Editing a nanobody against a Pantoea piersonii YmgB/AriR family protein

The target is the biofilm development regulator YmgB/AriR family protein from Pantoea piersonii.

Target sequence: MSDKSSEMLLCTLKEKALSDEAAVRYLTIGMIVCELIRAEKPVSRKSICCKLLKRLEQTQDKEEERIYYRLFRMLFGRQ

Starting nanobody, numbered sequentially along the chain: QVQLVESGGGLVQAGGSLRLSCAVSGRPLFLYAMGWFRQAPGKEREFVAGISRNGDSSYVADSAKGRFTISRDNAKNSVYLQMDSLKPEDTALYYCAAVLPFQDVRNLRPSDVRYWGQGTQVTVSS

The predicted pose of the binder on its target:
């Protein structure tokens, strides 16, 4: 079914997807949306930004910080 | 981790002008809506002015409407309060305040504030 070359390619794609800045942004938004839905809270630009701000204030990882700033710019639109 | 440092206060004669500045550090200013509050001796801290995170909307309390102007420069991580036609009743300790990005900046209450500055004294002599 799988061979050594196929497994290596899948591991490489998974590693790249996990390290891919865009993929991390999508996963972060998805987790926040799921949190809001499970809590039966509104899903809106405001509620997502509030959750994201809390994550930003709690992180000590500069790479996460940079990703969160990009998420804010996306959620704020042109501003 | 957000720090707010006010400056530009001082002693001024009635009818004069002052420009307060608030330098923001630790996080980019564009993340926050901002406001100014003031507290006179023996009184509660009261709202003076607010400005949205991108500066598209602002509001000044009725007691200062037409005399004070709030502005921001996100590139300089700074917020300003231009105070004109000052009156002795404007004498107070003035505080810069940061609030959530989508907070309505009209009639902010102290409980809405996430981060406070240390304050800068404004004294208006008659």

Every binding outcome here is computed from a predicted structure, and neither is measured.

1. What happens when the binder's arginine 27 goes to lysine, phenylalanine 30 to isoleucine and tyrosine 115 to serine? Positions 27 and 30 lie in CDR1, and 115 in CDR3. Their contacts are unknown, since the starting nanobody cannot be placed reliably on the target. The design underperforms in silico, so the start remains the parent, the best design so far. No dependable pose emerges to explain why.

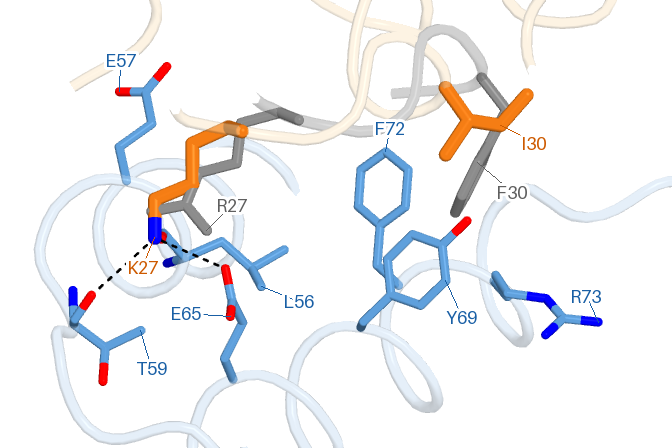
Arginine 27 to lysine and phenylalanine 30 to isoleucine, with old side chains gray, new ones orange and target residues, including Glu65 and Tyr69, blue. Throughout, dashed lines are the polar contacts of just the one model drawn; the description keeps to bonds found in a majority of the models.

2. What about phenylalanine 30 to tyrosine, arginine 53 to asparagine in CDR2, and tyrosine 115 to methionine? Again, the old residues have no trustworthy contacts. The predicted effect is negative, and the edits are dropped. The placement stays uncertain, leaving the cause open.

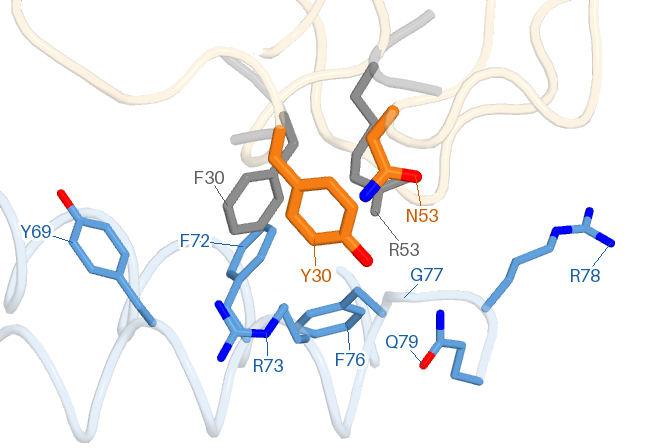
Phenylalanine 30 to tyrosine and arginine 53 to asparagine, near target Tyr69, Phe72 and Phe76.

3. How does the binder fare with phenylalanine 30 to tryptophan, leucine 100 to tyrosine in CDR3, and tyrosine 115 to histidine? None of the old residues has an established partner. This design far outperforms the start in silico and becomes the parent. A defined pose appears: Trp30 lies against target Tyr69, Phe72 and Phe76, Tyr100 meets target Cys50 and Leu53, and His115 touches and hydrogen-bonds to target Glu57. The broad rings plausibly cover nonpolar helical surface, though no edit can be credited alone.

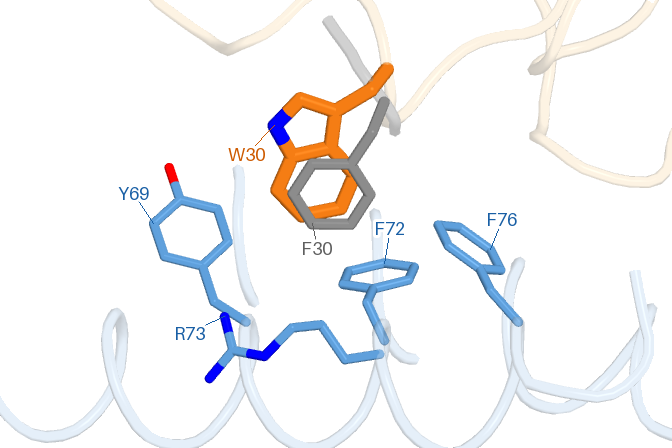
Phenylalanine 30 to tryptophan, beside target Tyr69, Phe72, Arg73 and Phe76.

4. What follows from leucine 31 to alanine and tyrosine 100 to proline? Leu31 in CDR1 nestles among target Leu53, Leu56, Tyr69 and Phe72, while Tyr100 covers target Cys50 and Leu53. The pair is predicted to impair binding severely, and the parent stays. The binder can no longer be placed with confidence, probably because the smaller residues give up hydrophobic packing. Proline may also distort CDR3.

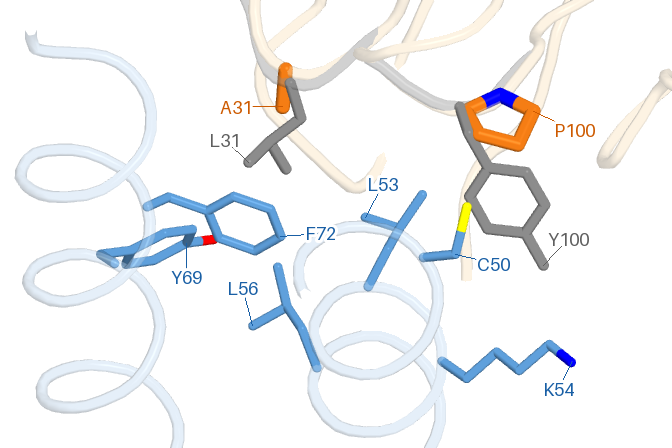
Leucine 31 to alanine and tyrosine 100 to proline, overlaid on the parent's pose near target Cys50, Leu53 and Phe72.

5. How do arginine 27 to tyrosine and leucine 31 to tryptophan compare? Arg27 touches target Leu56, hydrogen-bonds to its backbone and to target Tyr69, and forms a salt bridge with target Glu65. Leu31 fills the neighboring nonpolar patch. The predicted effect is strongly negative, and neither edit is kept. No reliable pose remains. Tyrosine cannot supply the charge, and tryptophan may be too bulky for leucine's space.

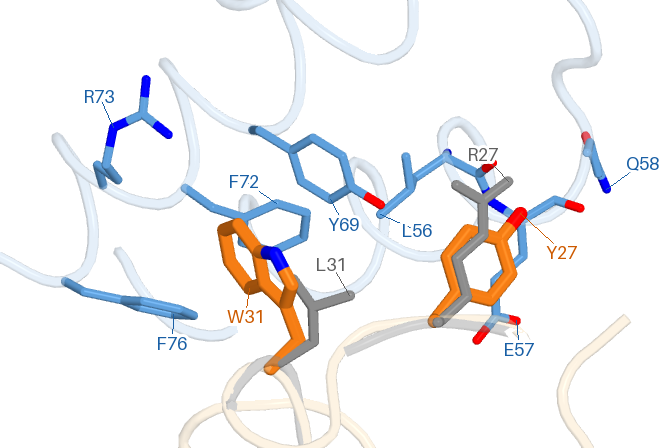
Arginine 27 to tyrosine and leucine 31 to tryptophan, overlaid on the parent's pose near target Leu56, Tyr69 and Phe72.

6. What does arginine 114 to tyrosine do? This CDR3 arginine rests against target Lys54 and Glu57, forming a salt bridge with the latter. The edit is predicted to be damaging and is set aside. Tyr114 reaches target Leu53 and hydrogen-bonds to Glu57, but binder Tyr32 loses both of those partners, and Leu31 leaves target Leu56. The ring may displace Tyr32 as well as forfeiting a charge pair.

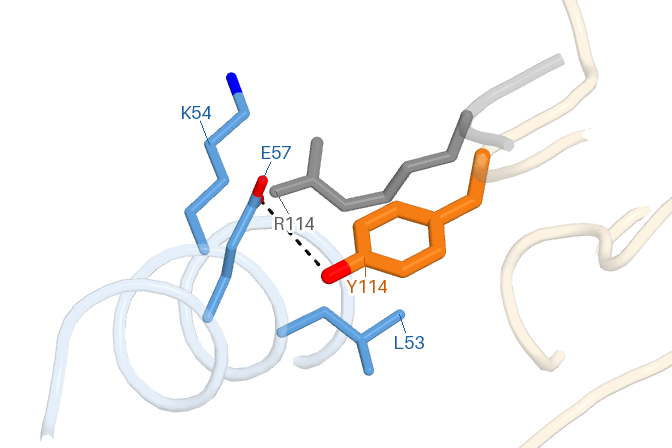
Arginine 114 to tyrosine, with target Leu53, Lys54 and Glu57.

7. And arginine 53 to glutamine? The binder's Arg53 leans on target Phe76. The edit is predicted to improve binding, making this the new parent. Gln53 keeps that contact, and binder Gln103 gains a hydrogen bond to target Lys46. These contacts do not clearly explain the gain, though shedding a positive charge may suit a target site rich in lysine and arginine.

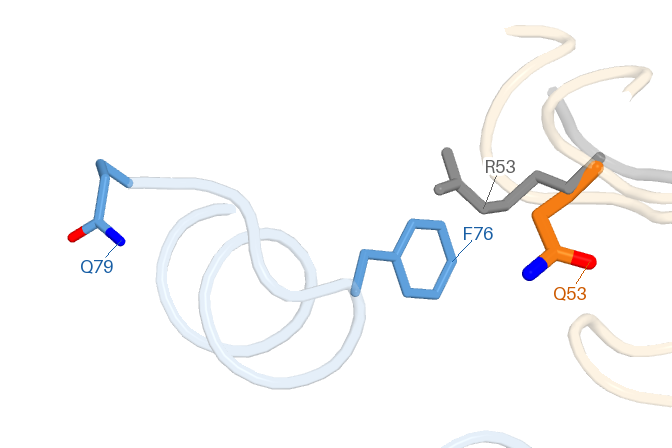
Arginine 53 to glutamine, with target Phe76 and Gln79.

8. What comes of valine 99 to alanine? Val99 in CDR3 makes no lasting contact with the target. The edit is predicted to be tolerated, with essentially no change, so the parent stands. Ala99 also stays clear of the target, although neighboring Tyr100 now reaches target Lys54. This side chain probably matters little to the interface directly.

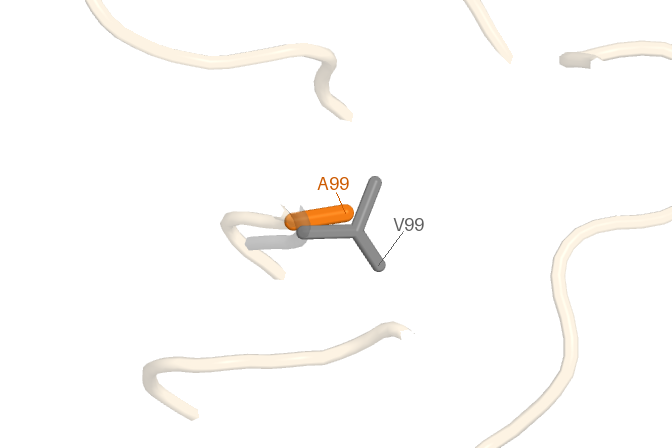
Valine 99 to alanine, with no target residue close enough to draw.

9. What does arginine 27 to lysine do on its own? Arg27 ties together target Leu56, Glu65 and Tyr69. The design underperforms the parent in silico, so arginine stays. Lys27 retains the salt bridge to target Glu65 and touches Glu57, but loses Leu56 and Tyr69. Binder Gln53 also leaves target Phe76. Charge alone seems insufficient, as arginine's branched tip can donate hydrogen bonds across a wider span.

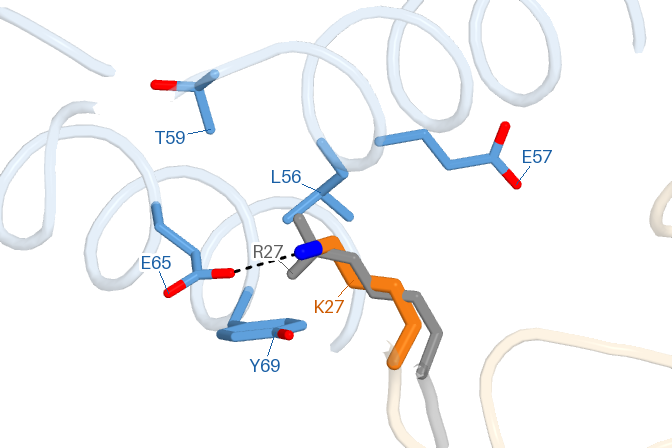
Arginine 27 to lysine, among target Leu56, Glu57, Glu65 and Tyr69.

10. What if leucine 31 goes to glutamine, tyrosine 100 to arginine and arginine 114 to glutamine? Leu31 and Tyr100 cover the surface around target Leu53, and Arg114 pairs with target Glu57. The combination is predicted to be highly damaging and is discarded. The pose becomes uncertain. Polar groups on a nonpolar patch and the missing salt bridge could each contribute.

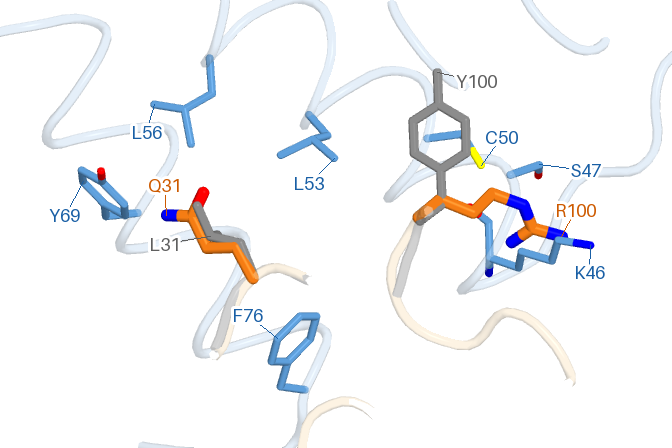
Leucine 31 to glutamine and tyrosine 100 to arginine, overlaid on the parent's pose near target Cys50, Leu53 and Leu56.

11. How does valine 99 to alanine fare alongside glutamine 103 to alanine? Val99 has no steady partner, while Gln103, also in CDR3, hydrogen-bonds to target Lys46. The predicted effect is positive, and both edits pass into the parent. Ala103 only grazes that lysine, and Tyr100 adds target Lys54. Since the edit at 99 is neutral alone and brings the same Lys54 contact, the edit at 103 probably makes the difference. The contacts do not show why, but the hydrogen bond appears dispensable.

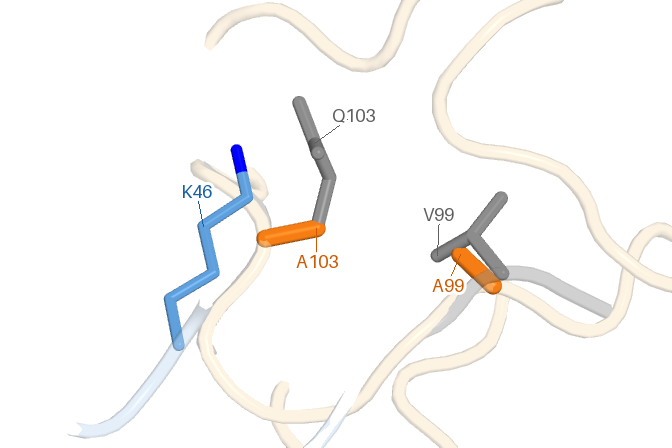
Glutamine 103 to alanine and valine 99 to alanine, with target Lys46.

12. What about tyrosine 100 to isoleucine with phenylalanine 102 to tryptophan? Tyr100 spans target Cys50, Leu53 and Lys54, and Phe102 in CDR3 sits among target Arg45, Lys46, Cys49 and Phe76. The design underperforms by a wide margin in silico and is dropped. Ile100 keeps only target Cys50, Trp102 misses target Cys49, and Gln53 loses target Phe76. Both replacements are hydrophobic, which suggests that shape matters too.

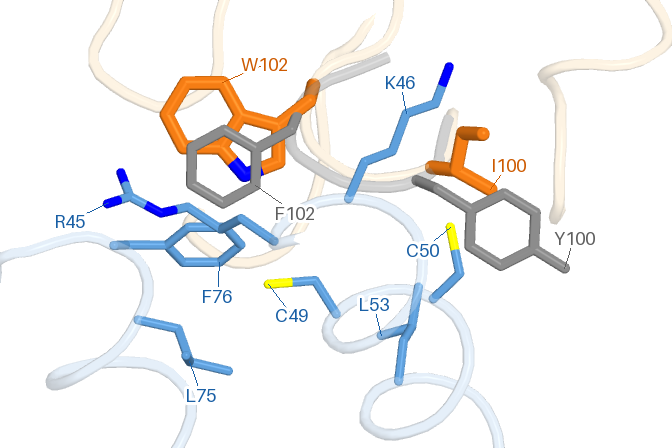
Phenylalanine 102 to tryptophan and tyrosine 100 to isoleucine, near target Lys46, Cys49, Cys50 and Phe76.

13. What results from proline 28 to arginine and phenylalanine 102 to methionine? Pro28 in CDR1 rests on target Tyr69, and Phe102 stretches from target Arg45 and Lys46 to Cys49 and Phe76. The edits are predicted to impair binding greatly, leaving the parent in place. Arg28 hardly meets target Tyr69, and Met102 keeps only target Cys49 and Phe76. Despite new contacts elsewhere, Arg27, Trp30 and Leu31 each lose an interaction. Proline may brace CDR1, and methionine may cover less surface than a ring.

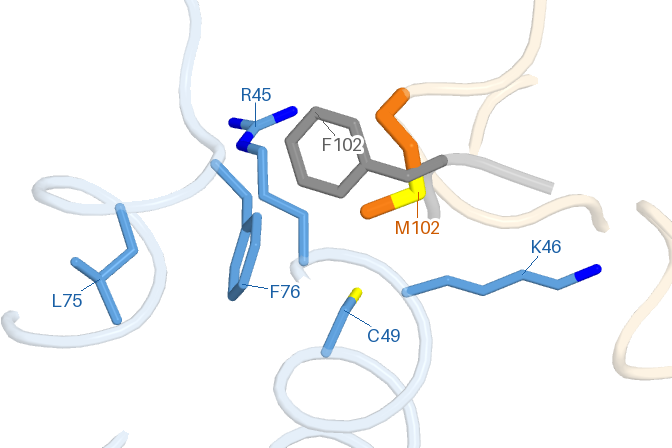
Phenylalanine 102 to methionine, with target Arg45, Lys46, Cys49 and Phe76.

14. How does tyrosine 100 to tryptophan turn out? Tyr100 lies along target Cys50, Leu53 and Lys54. The predicted effect is sharply negative, so tyrosine is retained. Trp100 keeps the first two partners but loses Lys54, and binder Trp30, Gln53 and Pro101 all part from target Phe76. Gains such as a salt bridge from binder Asp56 to target Arg78 do not compensate. The larger ring may tilt the binder off that phenylalanine.

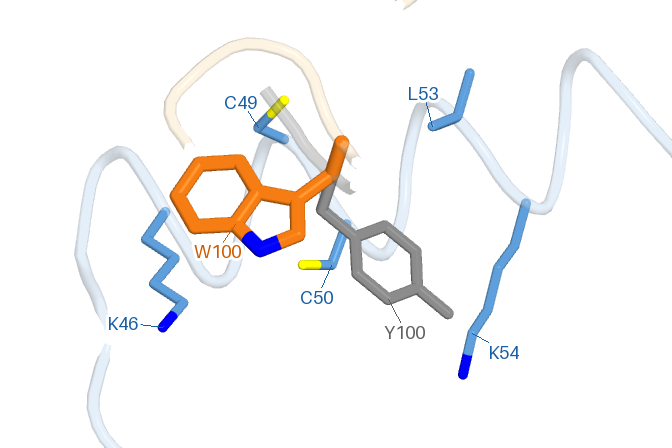
Tyrosine 100 to tryptophan, beside target Cys50, Leu53 and Lys54.

15. What happens with tyrosine 32 to methionine and proline 101 to serine? Tyr32 in CDR1 touches target Leu53 and hydrogen-bonds to Glu57, while Pro101 in CDR3 meets target Cys49 and Phe76. The pair is predicted to be very damaging and is not adopted. No convincing pose survives. Methionine lacks tyrosine's hydroxyl and serine may loosen the loop, so either could be responsible.

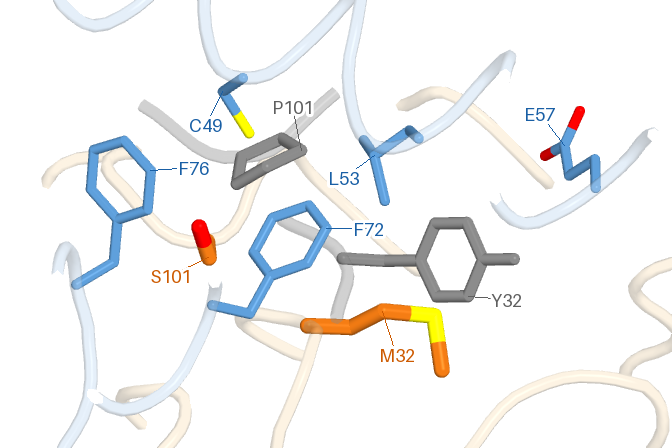
Proline 101 to serine and tyrosine 32 to methionine, with target Cys49, Leu53, Glu57 and Phe76.

16. What do tryptophan 30 to isoleucine, methionine 34 to valine and phenylalanine 102 to aspartate do together? Trp30 covers target Tyr69, Phe72, Arg73 and Phe76, Met34 in CDR1 has no regular target contact, and Phe102 occupies the patch around target Cys49. The design heavily underperforms in silico, and the parent stands. The binder shifts: Ile30 touches only target Phe76, Asp102 only target Cys50, and Val34 nothing steadily. Arg27 trades its usual polar bonds for a salt bridge to target Glu57. Loss of aromatic packing is a likely cause.

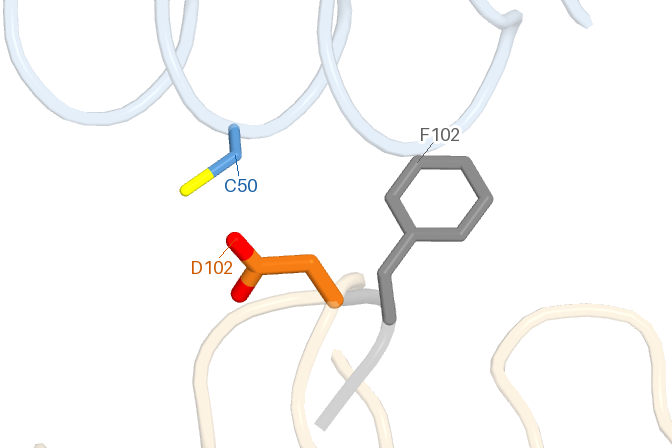
Phenylalanine 102 to aspartate near target Cys50, with the parent overlaid on the new pose.

17. What is the effect of tyrosine 32 to leucine? Tyr32 contacts target Leu53 and hydrogen-bonds to Glu57. This single edit is predicted to impair binding drastically and is not kept. The binder has no dependable placement. Leucine, like methionine, offers nonpolar bulk without a ring or hydroxyl, so this position probably needs one or both of those features.

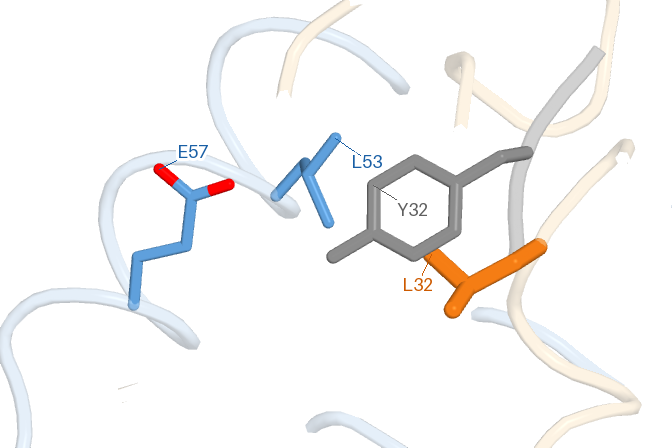
Tyrosine 32 to leucine, with target Leu53 and Glu57.

18. How do arginine 27 to serine, proline 28 to phenylalanine and phenylalanine 102 to asparagine fare? Arg27 engages target Leu56, Glu65 and Tyr69, Pro28 shares that tyrosine, and Phe102 meets target Arg45, Lys46, Cys49 and Phe76. The predicted effect is large and negative, so the parent is unchanged. The pose cannot be trusted. Serine is probably too short for arginine's bonds and asparagine too polar for phenylalanine's site, but the edits cannot be separated.

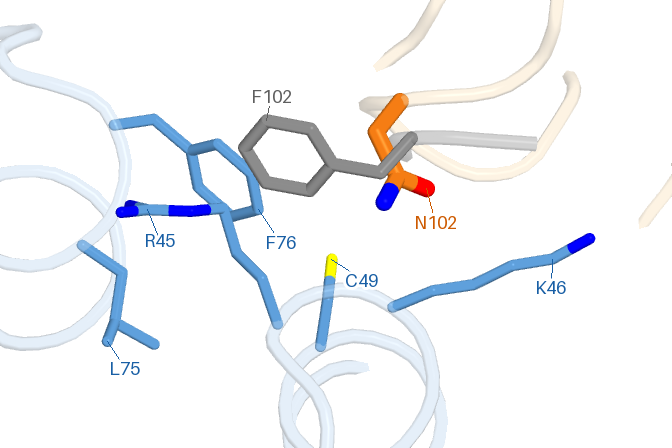
Phenylalanine 102 to asparagine, with target Arg45, Lys46, Cys49 and Phe76.

The best overall is design 11, which far outperforms the start in silico and has a confidently predicted interface. It carries Trp30, Tyr100 and His115 from design 3, Gln53 from design 7, and its own Ala99 and Ala103.

Final sequence: QVQLVESGGGLVQAGGSLRLSCAVSGRPLWLYAMGWFRQAPGKEREFVAGISQNGDSSYVADSAKGRFTISRDNAKNSVYLQMDSLKPEDTALYYCAAAYPFADVRNLRPSDVRHWGQGTQVTVSS

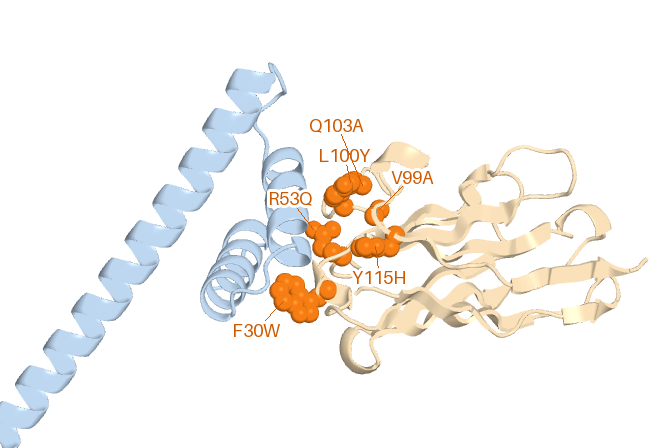
The whole final complex, with the target pale blue, the binder pale orange and side chains that differ from the start as orange spheres.

What does this target want from a binder? The predictions favor closely fitted nonpolar side chains across its helices. In CDR1, Trp30 and Leu31 cover the patch around target Tyr69 and Phe72, with Pro28 alongside. In CDR3, Tyr100 lies over target Cys50 and Leu53, while Pro101 and Phe102 meet target Cys49 and Phe76. Support for most of these comes from combined edits.

Around that core, the predictions favor specific polar partners: Arg27 for target Glu65, Tyr69 and the Leu56 backbone, and Tyr32 and Arg114 for target Glu57. Binder His115 also bonds to that glutamate, and binder Asp112 pairs with target Lys46. Glutamine is preferred to arginine at binder position 53, and alanine suffices at 99 and 103.

The predictions argue against lysine at 27, leucine at 32, tryptophan at 100 and tyrosine at 114. With less certainty about individual edits, they also disfavor resizing Leu31, replacing Pro28, Pro101 or Phe102, and putting polar or charged side chains into the nonpolar core.